The target is an anti-sigma factor antagonist from Actinomycetes, a member of a family that helps regulate bacterial transcription. The site is a mostly helical surface with an adjoining loop, and it combines charged side chains with a stretch of hydrophobic ones. The binder is an antibody Fv. All structures and binding effects described here are computed, so however plausible they look, none has been measured.

Target sequence: MELSLATRVVAAHTVLEVGGEVDVYTAPKLRERIGELLESGVTAVVVDLARVDFMDSTGLGVLVGAQRRARTAGATFGVVCSRESLLKIFRITALDQVLPLYPSVDAATAS

Starting Fv sequence: VH: QVQLVQSGAEVKKPGASVKVSCKASGYTFTRVLMHWVRQAPGQGLEWMGYIDPYDGDTKYHQNFKDRVTMTRDTSISTAYMELSRLRSDDTAVYYCARLEALTSGGRIEDYWGQGTTVTVSS VL: DIVMSQSPSSLSASVGDRVTITCKSSQSIYDEILRVNRLAWYQQKPGKSPKLLIYWADTLASGVPDRFSGSGSGTDFTLTISSLQPEDFATYYCQQSGSGYTFGQGTKLEIK

Structure prediction before any mutation:
Amino acid sequence: MELSLATRVVAAHTVLEVGGEVDVYTAPKLRERIGELLESGVTAVVVDLARVDFMDSTGLGVLVGAQRRARTAGATFGVVCSRESLLKIFRITALDQVLPLYPSVDAATAS
Amino acid sequence: QVQLVQSGAEVKKPGASVKVSCKASGYTFTRVLMHWVRQAPGQGLEWMGYIDPYDGDTKYHQNFKDRVTMTRDTSISTAYMELSRLRSDDTAVYYCARLEALTSGGRIEDYWGQGTTVTVSS
Amino acid sequence: DIVMSQSPSSLSASVGDRVTITCKSSQSIYDEILRVNRLAWYQQKPGKSPKLLIYWADTLASGVPDRFSGSGSGTDFTLTISSLQPEDFATYYCQQSGSGYTFGQGTKLEIK
């Protein structure tokens, strides 16, 4: 199954729910959707990876680019991930140095 | 607050082994890699490897891979580094460290143990 | 392994001086996923553990005074202390994390 994207608002944060696989074929759709949110003027974006089964280097690059773009736009940016296979990738690639990671949407939107 | 508290100084003979412990507190032990770095007297810092405390997976520097074993006990939030077949040039201060920790303020901090002096002499 | 070469090996300076330390890597340490140069600078005082000053070549670590700055790209990197303070006399190490982990040999900064 390719990529599913849905948005909802939680505690003044726009939560982008991502499902499926993020790779070279699907990553452009994720990048475009985050860009549209930031262009729409939202000030707090959370990307929820709870239903993401796989992410390659293209997908990781999209998350890094999104965080930088949010910073330029004056928006906060957070990532929800509790799946250990992805958390392992974040640790060994050092993405946890760039991305604010949260175990749940509740944790990410508490601020 | 994050603390890394290491075991005390050791004196060993060549050919022996040493096992240094590093007890972590103030954070979720299994979420952050634990690094080991040593420093011989008057010398620079030398990276030895890391352990992922979640699953015990390790990466060792080539210079140590045949003699080092890094382990952990998640029930007591403690990492271990064991170096075997000790030589006099293994005399050093051994540090455990979190080299890559993002704070709530969005900046990276490091946290180091106090160091464990290991002296290898005949 | 990526070799890190620091220059100078030591220097003497006075309080208030501007100090520059260089570090060269044997190959690029640019991380294409993170889009940063994976170069860090550490400070170590005698008998103490090292302390992170700069990461990603140019970004200050938490709690580090802004008289410290980092710059550089590719293989050439610089740590600058804009106005040296008494507490800045220490040994400084660069460290790459682009491919494994490697420290430079250190630069000892002494009071003149």
């Amino acid at each position: 199954m390719e990529l599913s994207l849905a948005t909802r608002v939680v505690a003044a944060h726009t939560v982008l729910e991502v499902g499926g696989e993020v790779d070279v074929y699907t990553a452009p759709k994720l990048r475009e959707r985050i860009g549209e949110l930031l262009e729409s003027g939202v000030t707090a974006v959370v990307v929820d990876l709870a239903r993401v089964d796989f992410m390659d280097s293209t997908g990781l690059g999209v998350l890094v680019g999104a965080q930088r773009r949010a910073r330029t736009a004056g928006a906060t940016f957070g990532v929800v991930c509790s799946r250990e296979s992805l958390l392992k990738i974040f640790r060994i690639t050092a993405l946890d140095q760039v991305l604010p990671l949260y175990p749940s949407v509740d944790a990410a939107t508490a601020s | 607050q994050v603390q890394l508290v290491q075991s005390g100084a050791e004196v060993k003979k060549p050919g022996a082994s040493v096992k240094v412990s590093c007890k972590a507190s103030g954070y979720t032990f299994t979420r952050v890699l634990m690094h080991w770095v040593r420093q011989a007297p008057g010398q620079g810092l030398e990276w030895m490897g890391y352990i992922d405390p979640y699953d015990g997976d390790t990466k060792y520097h080539q210079n140590f891979k045949d003699r080092v074993t890094m382990t952990r006990d998640t029930s007591i939030s403690t990492a271990y580094m064991e170096l075997s077949r000790l030589r006099s040039d293994d005399t050093a201060v051994y540090y455990c460290a979190r080299l890559e920790a993002l704070t709530s303020g969005g900046r990276i901090e490091d946290y180091w143990g106090q160091g464990t002096t290991v002296t290898v002499s005949s | 392994d990526i070799v890190m070469s620091q220059s100078p090996s030591s220097l003497s300076a006075s309080v208030g001086d501007r100090v520059t330390i260089t570090c060269k890597s044997s190959q690029s340490i640019y991380d294409e996923i993170l889009r940063v140069n994976r170069l860090a600078w550490y400070q170590q005082k005698p008998g103490k553990s090292p302390k992170l000053l700069i990461y990603w070549a140019d970004t200050l670590a938490s709690g580090v005074p802004d008289r410290f700055s980092g710059s550089g790209s590719g293989t050439d990197f610089t740590l600058t202390i804009s106005s040296l303070q008494p507490e800045d006399f220490a040994t400084y190490y660069c460290q790459q994390s682009g491919s494994g982990y490697t420290f430079g040999q250190g630069t000892k900064l002494e009071i003149k």

Numbering runs sequentially along each chain and follows no antibody scheme. In the starting model, heavy D52, D55 and D57 form salt bridges with target K88, and heavy D52 also pairs with target R91. CDR-H3 and light W56 gather around target Q97, while CDR-L1 reaches target S57, L60, R68, A94 and L95. This Fv serves as the current lead until a design outranks it.

The first design carries heavy Y54N in CDR-H2, and predicted affinity falls. The tyrosine rests against target E84, next to the aspartates that engage target K88. With asparagine in its place, the complex cannot be modelled with confidence, so there are no new contacts to read. A small amide probably cannot replace the broad surface of the ring. The mutation is not kept.

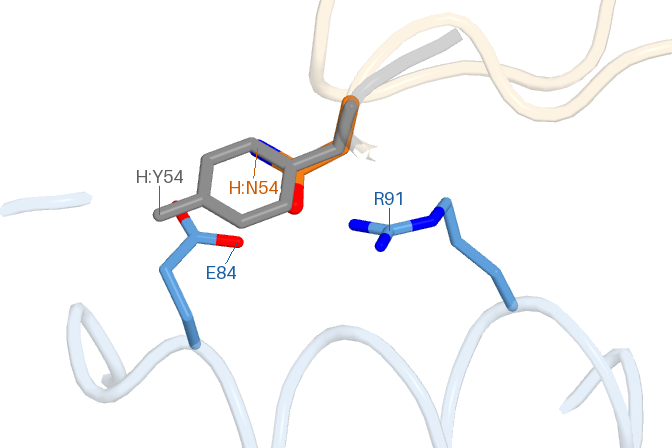
Heavy Y54N beside target E84 and R91, with the old side chain in gray, the new one in orange and the target residues in blue. In every panel, a dashed line is a polar contact in that particular model; the text counts only contacts that most of the models share.

Heavy Y54D, at the same position, is predicted to impair binding. Again the ring that lies on target E84 is removed, and no reliable binding geometry emerges. Aspartate could also be repelled by that glutamate, but neutral asparagine fares poorly too, so lost packing is the simpler explanation for both. The starting Fv remains the current lead.

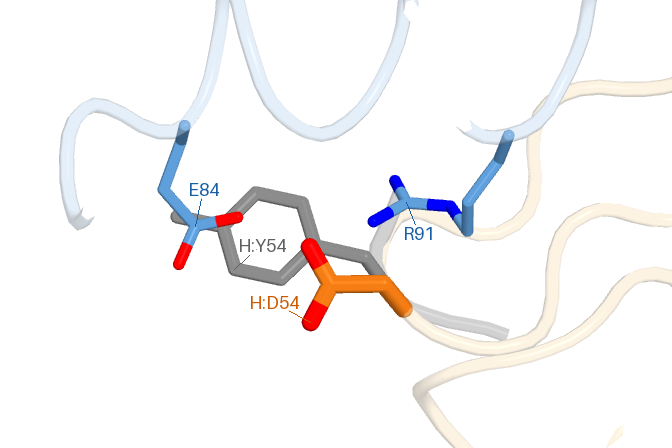
Heavy Y54D with target E84 and R91.

The next design combines heavy E100R in CDR-H3 with light I33H in CDR-L1, and predicted affinity rises sharply. Heavy E100 both hydrogen-bonds to target Q97 and lies against it, whereas the arginine keeps only the packing. Light I33 touches target S57 and L60, and the histidine retains only S57. These contacts do not explain the gain. One possibility is electrostatic: target Q97 is next to the acidic D96, and removing a negative charge from CDR-H3 may suit that neighborhood. This comparison cannot separate the two mutations, and both pass into the current lead.

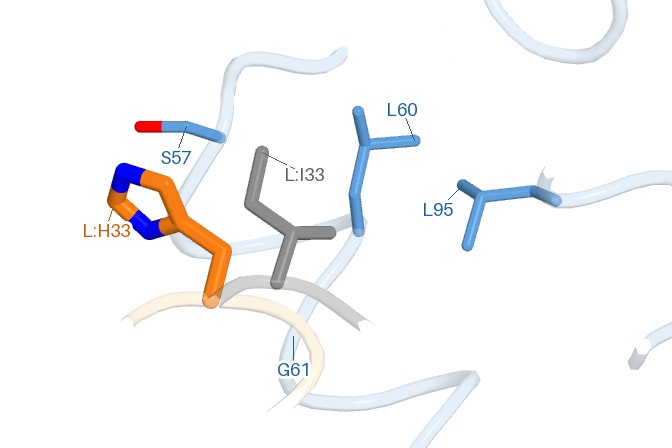
Light I33H with target S57, L60, G61 and L95.

Heavy L99M together with heavy R100K is predicted to be neutral. Both are conservative changes in CDR-H3. Methionine, like leucine, only grazes target Q97, and lysine lies against that glutamine much as arginine does. This suggests that heavy position 100 has no special need for a guanidinium group and can take either long, basic side chain. The current lead keeps heavy L99 and R100.

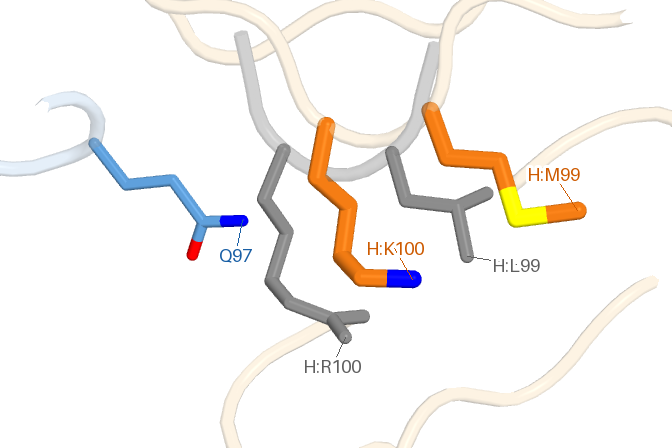
Heavy R100K and heavy L99M around target Q97.

With heavy D55E in CDR-H2 and light V36W in CDR-L1, predicted binding is much weaker. Heavy D55 forms one of the salt bridges to target K88, while light V36 makes only glancing contact with target R68. The mutant yields no trustworthy model of the complex. Glutamate preserves the charge but may carry it too far for the lysine, and tryptophan may be too bulky for the space beside the target helix. Either or both could be responsible, and neither is retained.

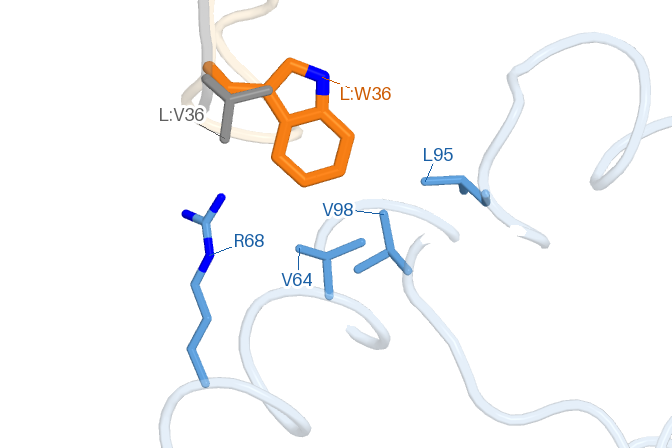
Light V36W with target V64, R68, L95 and V98.

On its own, heavy D57E is expected to reduce affinity greatly. This CDR-H2 aspartate is another partner of target K88, and once it becomes glutamate the Fv can no longer be placed reliably on the target. The only chemical difference is one methylene group. The likely lesson is that the acidic cluster depends on reach and geometry as well as charge, so a substitution that looks conservative can still be disruptive. Heavy D57 stays.

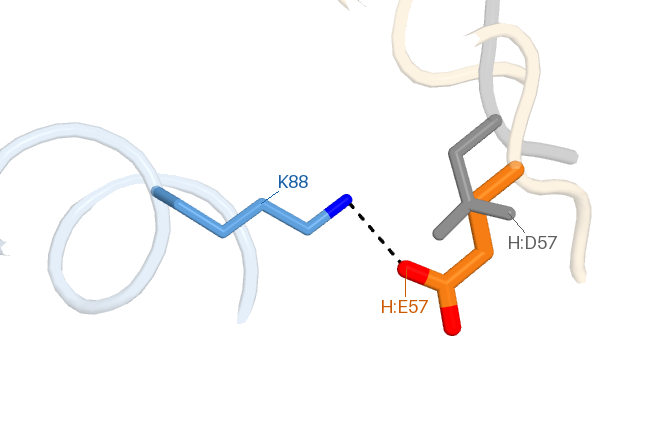
Heavy D57E next to target K88.

Light L34N and light R38M, both in CDR-L1, are together predicted to be strongly deleterious. In the current lead, light L34 sits against target L95 and uses its backbone to hydrogen-bond with target R68. Light R38 donates a hydrogen bond to the backbone of target T93. The mutant's placement is too uncertain to assign contacts, but there are plausible costs at both positions: asparagine brings a polar group to a hydrophobic patch, and methionine cannot supply the arginine's hydrogen bond. The pair is dropped, with each mutation's share unknown.

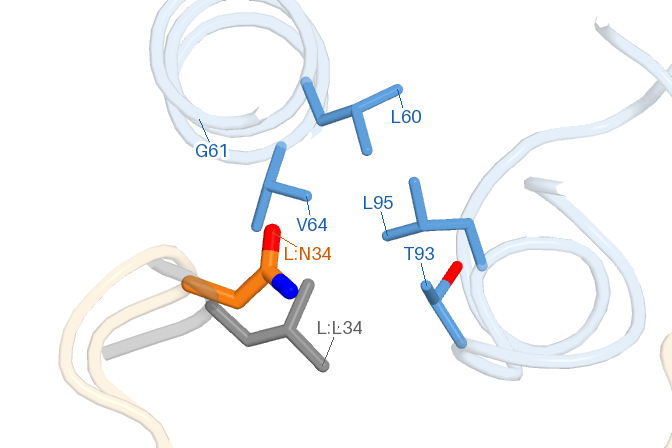
Light L34N, with the variant superimposed on the earlier design's pose, near target L60, G61, V64, T93 and L95.

Pairing heavy R31F in CDR-H1 with heavy Y54N makes predicted affinity fall steeply. At this stage heavy R31 lightly brushes target C81, L87, R91, D96 and P103, and heavy Y54 still lies on target E84. No dependable complex is obtained for the double mutant. Heavy Y54N is already unfavorable in the starting background, so it probably contributes here. The larger drop hints at an added cost from phenylalanine, although the backgrounds differ. The current lead is unchanged.

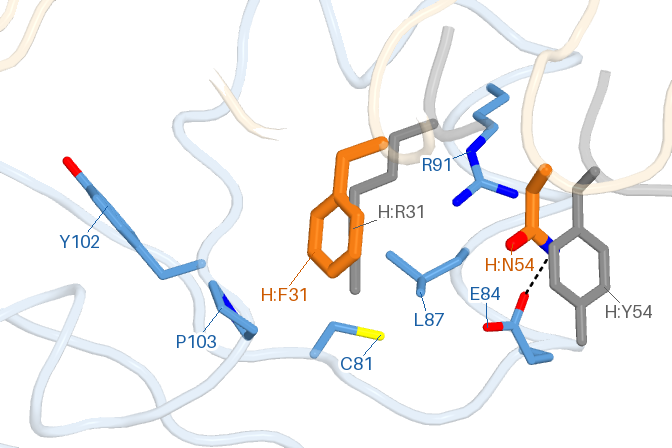
Heavy R31F and heavy Y54N with target C81, E84, L87, R91, Y102 and P103.

Heavy V32H, a single mutation in CDR-H1, is predicted to improve binding. Valine sits at the fringe of the interface, just within reach of target R91 and D96, and histidine touches the same two residues just as lightly. The contacts therefore offer no clear cause. A polar side chain may be more comfortable than a branched hydrophobic one beside these charges, or the loop may settle better without valine. This design becomes the current lead.

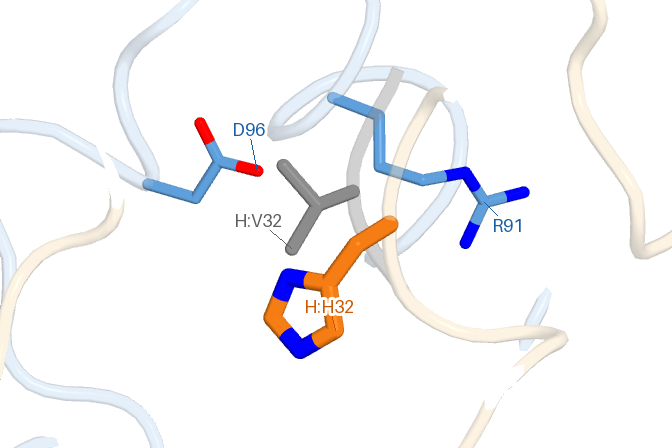
Heavy V32H beside target R91 and D96.

When heavy R31Y is combined with light G98Y in CDR-L3, predicted binding is far weaker. Heavy R31 now rests on target L87. Tyrosine keeps that contact, adds one with target P103 and hydrogen-bonds to the backbone of target C81. Nearby, the backbone of heavy T30 gains a hydrogen bond to target R91, and heavy H32 both packs against and hydrogen-bonds to target D96. Light position 98 has no consistent contact with the target as either residue, but light L34 loses its packing with target A94, and light W56 loses its packing with target Q97. Gains on one side and losses on the other may reflect a small shift of the Fv. Neither mutation is carried forward.

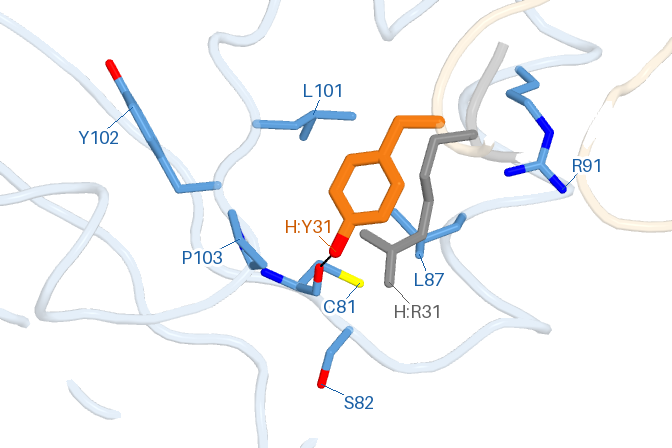
Heavy R31Y among target C81, S82, L87, R91 and P103.

Heavy H32D is predicted to impair binding severely. The histidine has only marginal contact with target R91 and D96, yet replacing it with aspartate leaves no credible bound arrangement. An acid here might in principle pair with the arginine, but the result is more consistent with repulsion from target D96 or a disturbed loop. Even a peripheral position can be selective about its side chain. The current lead retains heavy H32.

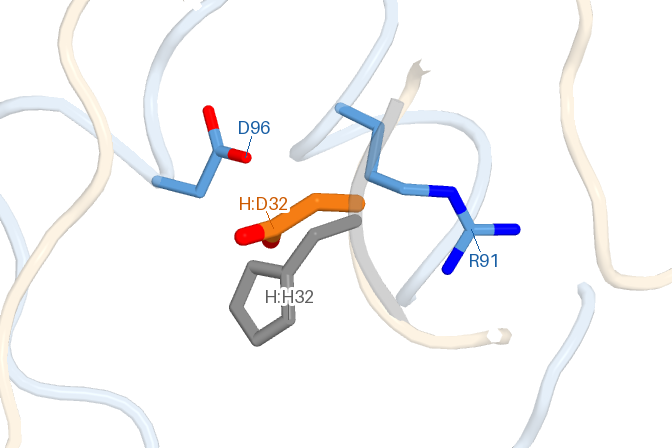
Heavy H32D with target R91 and D96.

A design with heavy L102H in CDR-H3 and light Y101S in CDR-L3 is expected to reduce affinity substantially. Heavy L102 lies along target Q97, V98, L99 and P100. Histidine covers the same stretch and adds hydrogen bonds to the backbone of the first three. Light Y101 just reaches target Q97, whereas serine makes no lasting contact. Elsewhere, the backbone hydrogen bond from light L34 to target R68 disappears, as does the packing of light W56 on target Q97. The new hydrogen bonds may not repay the cost of burying a polar ring, or removing the tyrosine may leave neighboring loops less well supported. The two effects are not separated, and both mutations are set aside.

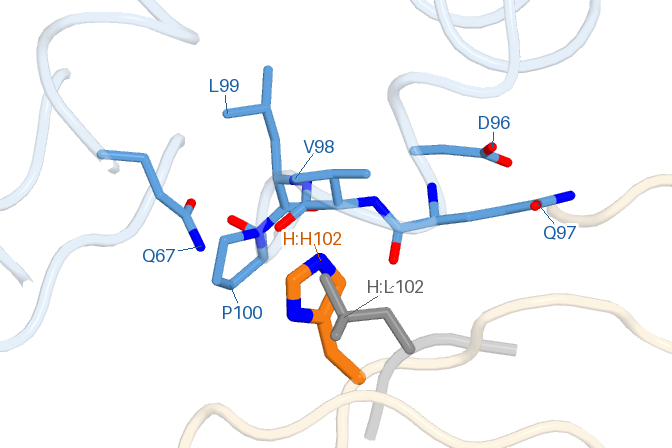
Heavy L102H with target Q67 and the stretch from D96 to P100.

With heavy R31Y alone, predicted affinity falls a long way. As before, the tyrosine contacts target L87 and P103 and bonds to the backbone of target C81, while heavy T30 and H32 gain their interactions with target R91 and D96. This time the light chain contacts survive, so heavy R31Y is sufficient for a large penalty without light G98Y. The added contacts do not account for that. Arginine's positive charge may be valuable near target E84, which would also fit the poor result of the design containing heavy R31F. The arginine stays.

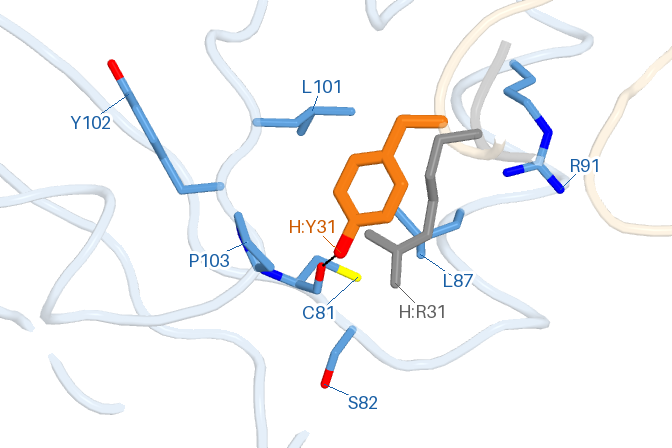
Heavy R31Y with target C81, L87, R91, L101, Y102 and P103.

Heavy H32A with light H33I is predicted to be beneficial. The light chain mutation restores the starting isoleucine, which reaches target L60 as well as S57 and so puts an aliphatic side chain back against a leucine. Alanine at heavy position 32 only skims target R91 and no longer reaches target D96. Its neighbor, heavy R31, gains a salt bridge with target E84, perhaps because the smaller residue lets CDR-H1 adjust. Either the restored packing or the salt bridge could underlie the gain, so neither mutation takes the credit alone. Both enter the current lead.

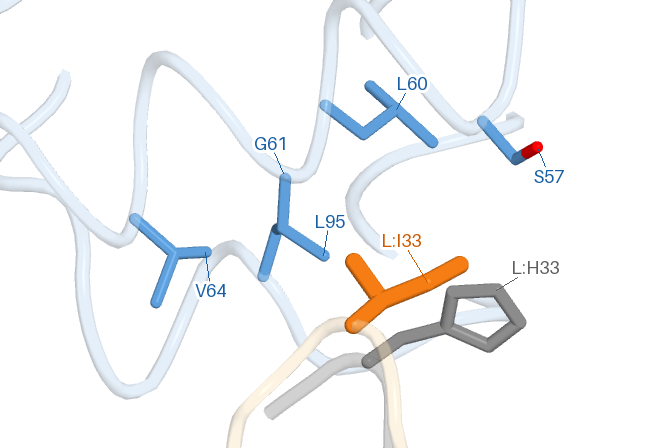
Light H33I with target S57, L60, G61, V64 and L95.

For heavy Y54R combined with light R38Q, predicted binding is much weaker. Heavy Y54 lies against target E84, and light R38 by now makes only faint contact with target T93 and A94. Although an arginine at heavy position 54 could in principle pair with the glutamate, no well-defined complex results. It would also sit near target R91, and the loss of the ring fits the other replacements at this position. Light R38Q shortens a side chain and removes a charge, and may carry a cost of its own. The current lead stands.

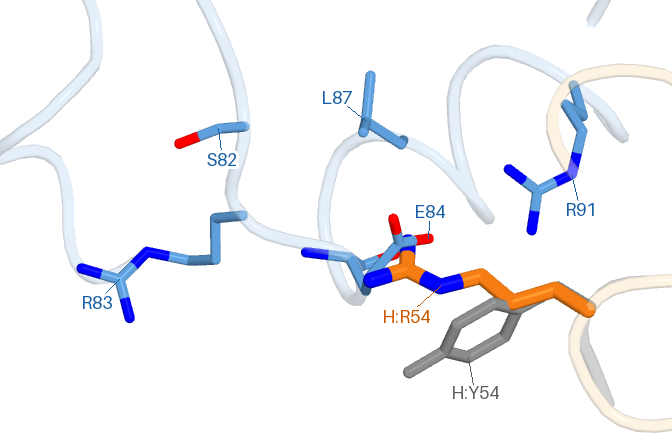
Heavy Y54R, with the variant overlaid on the earlier design's pose, near target S82, R83, E84, L87 and R91.

The best design overall is the one obtained with heavy H32A and light H33I. It differs from the start only by heavy V32A and heavy E100R, its interface is modelled with confidence, and its predicted binding is far stronger than that of the starting Fv.

Final Fv sequence: VH: QVQLVQSGAEVKKPGASVKVSCKASGYTFTRALMHWVRQAPGQGLEWMGYIDPYDGDTKYHQNFKDRVTMTRDTSISTAYMELSRLRSDDTAVYYCARLRALTSGGRIEDYWGQGTTVTVSS VL: DIVMSQSPSSLSASVGDRVTITCKSSQSIYDEILRVNRLAWYQQKPGKSPKLLIYWADTLASGVPDRFSGSGSGTDFTLTISSLQPEDFATYYCQQSGSGYTFGQGTKLEIK

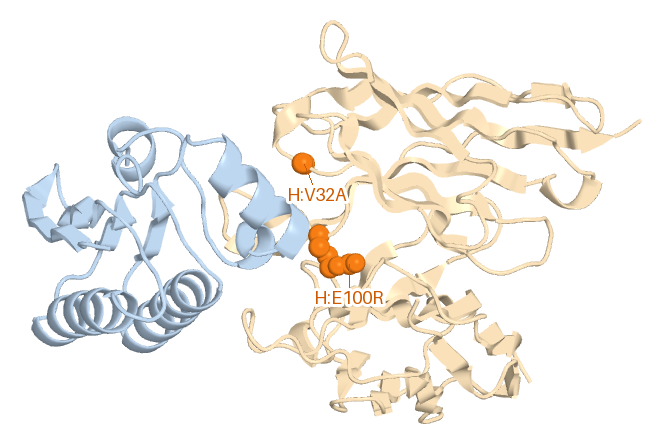
The whole final complex, with the target in pale blue, the binder in pale orange and the side chains that differ from the start as orange spheres.

The predictions favor a binder that meets the charged helix of this target with closely fitted partners. Short acidic side chains at heavy D52, D55 and D57 surround target K88, with heavy D52 and L33 also engaging target R91. Heavy R31 supplies a positive charge for target E84 and packs against target L87, while heavy Y54 lays an aromatic ring on the same glutamate. Heavy position 32 is alanine in the best design and also accepts histidine.

Around target Q97 to P100, the favored designs have a long basic residue at heavy position 100, arginine or apparently lysine, and hydrophobic packing from heavy L102, heavy I108 and light W56. In CDR-L1, the aliphatic light I33 and L34 cover target L60, A94 and L95. The backbone of light L34 and R35 holds target R68, and light R35 also hydrogen-bonds to the backbone of target G61.

The predictions argue against lengthening heavy D57, placing aspartate at heavy position 32, exchanging heavy R31 for tyrosine, or replacing heavy Y54 with a small polar residue. Heavy D55E, a bulky residue at light position 36, substitutions of light R38 or Y101, and polar replacements for light L34 or heavy L102 are also suspect, though they appear only in pairs. At this site, suitable charge and side-chain shape appear to be better guides to predicted affinity than additional hydrogen bonds.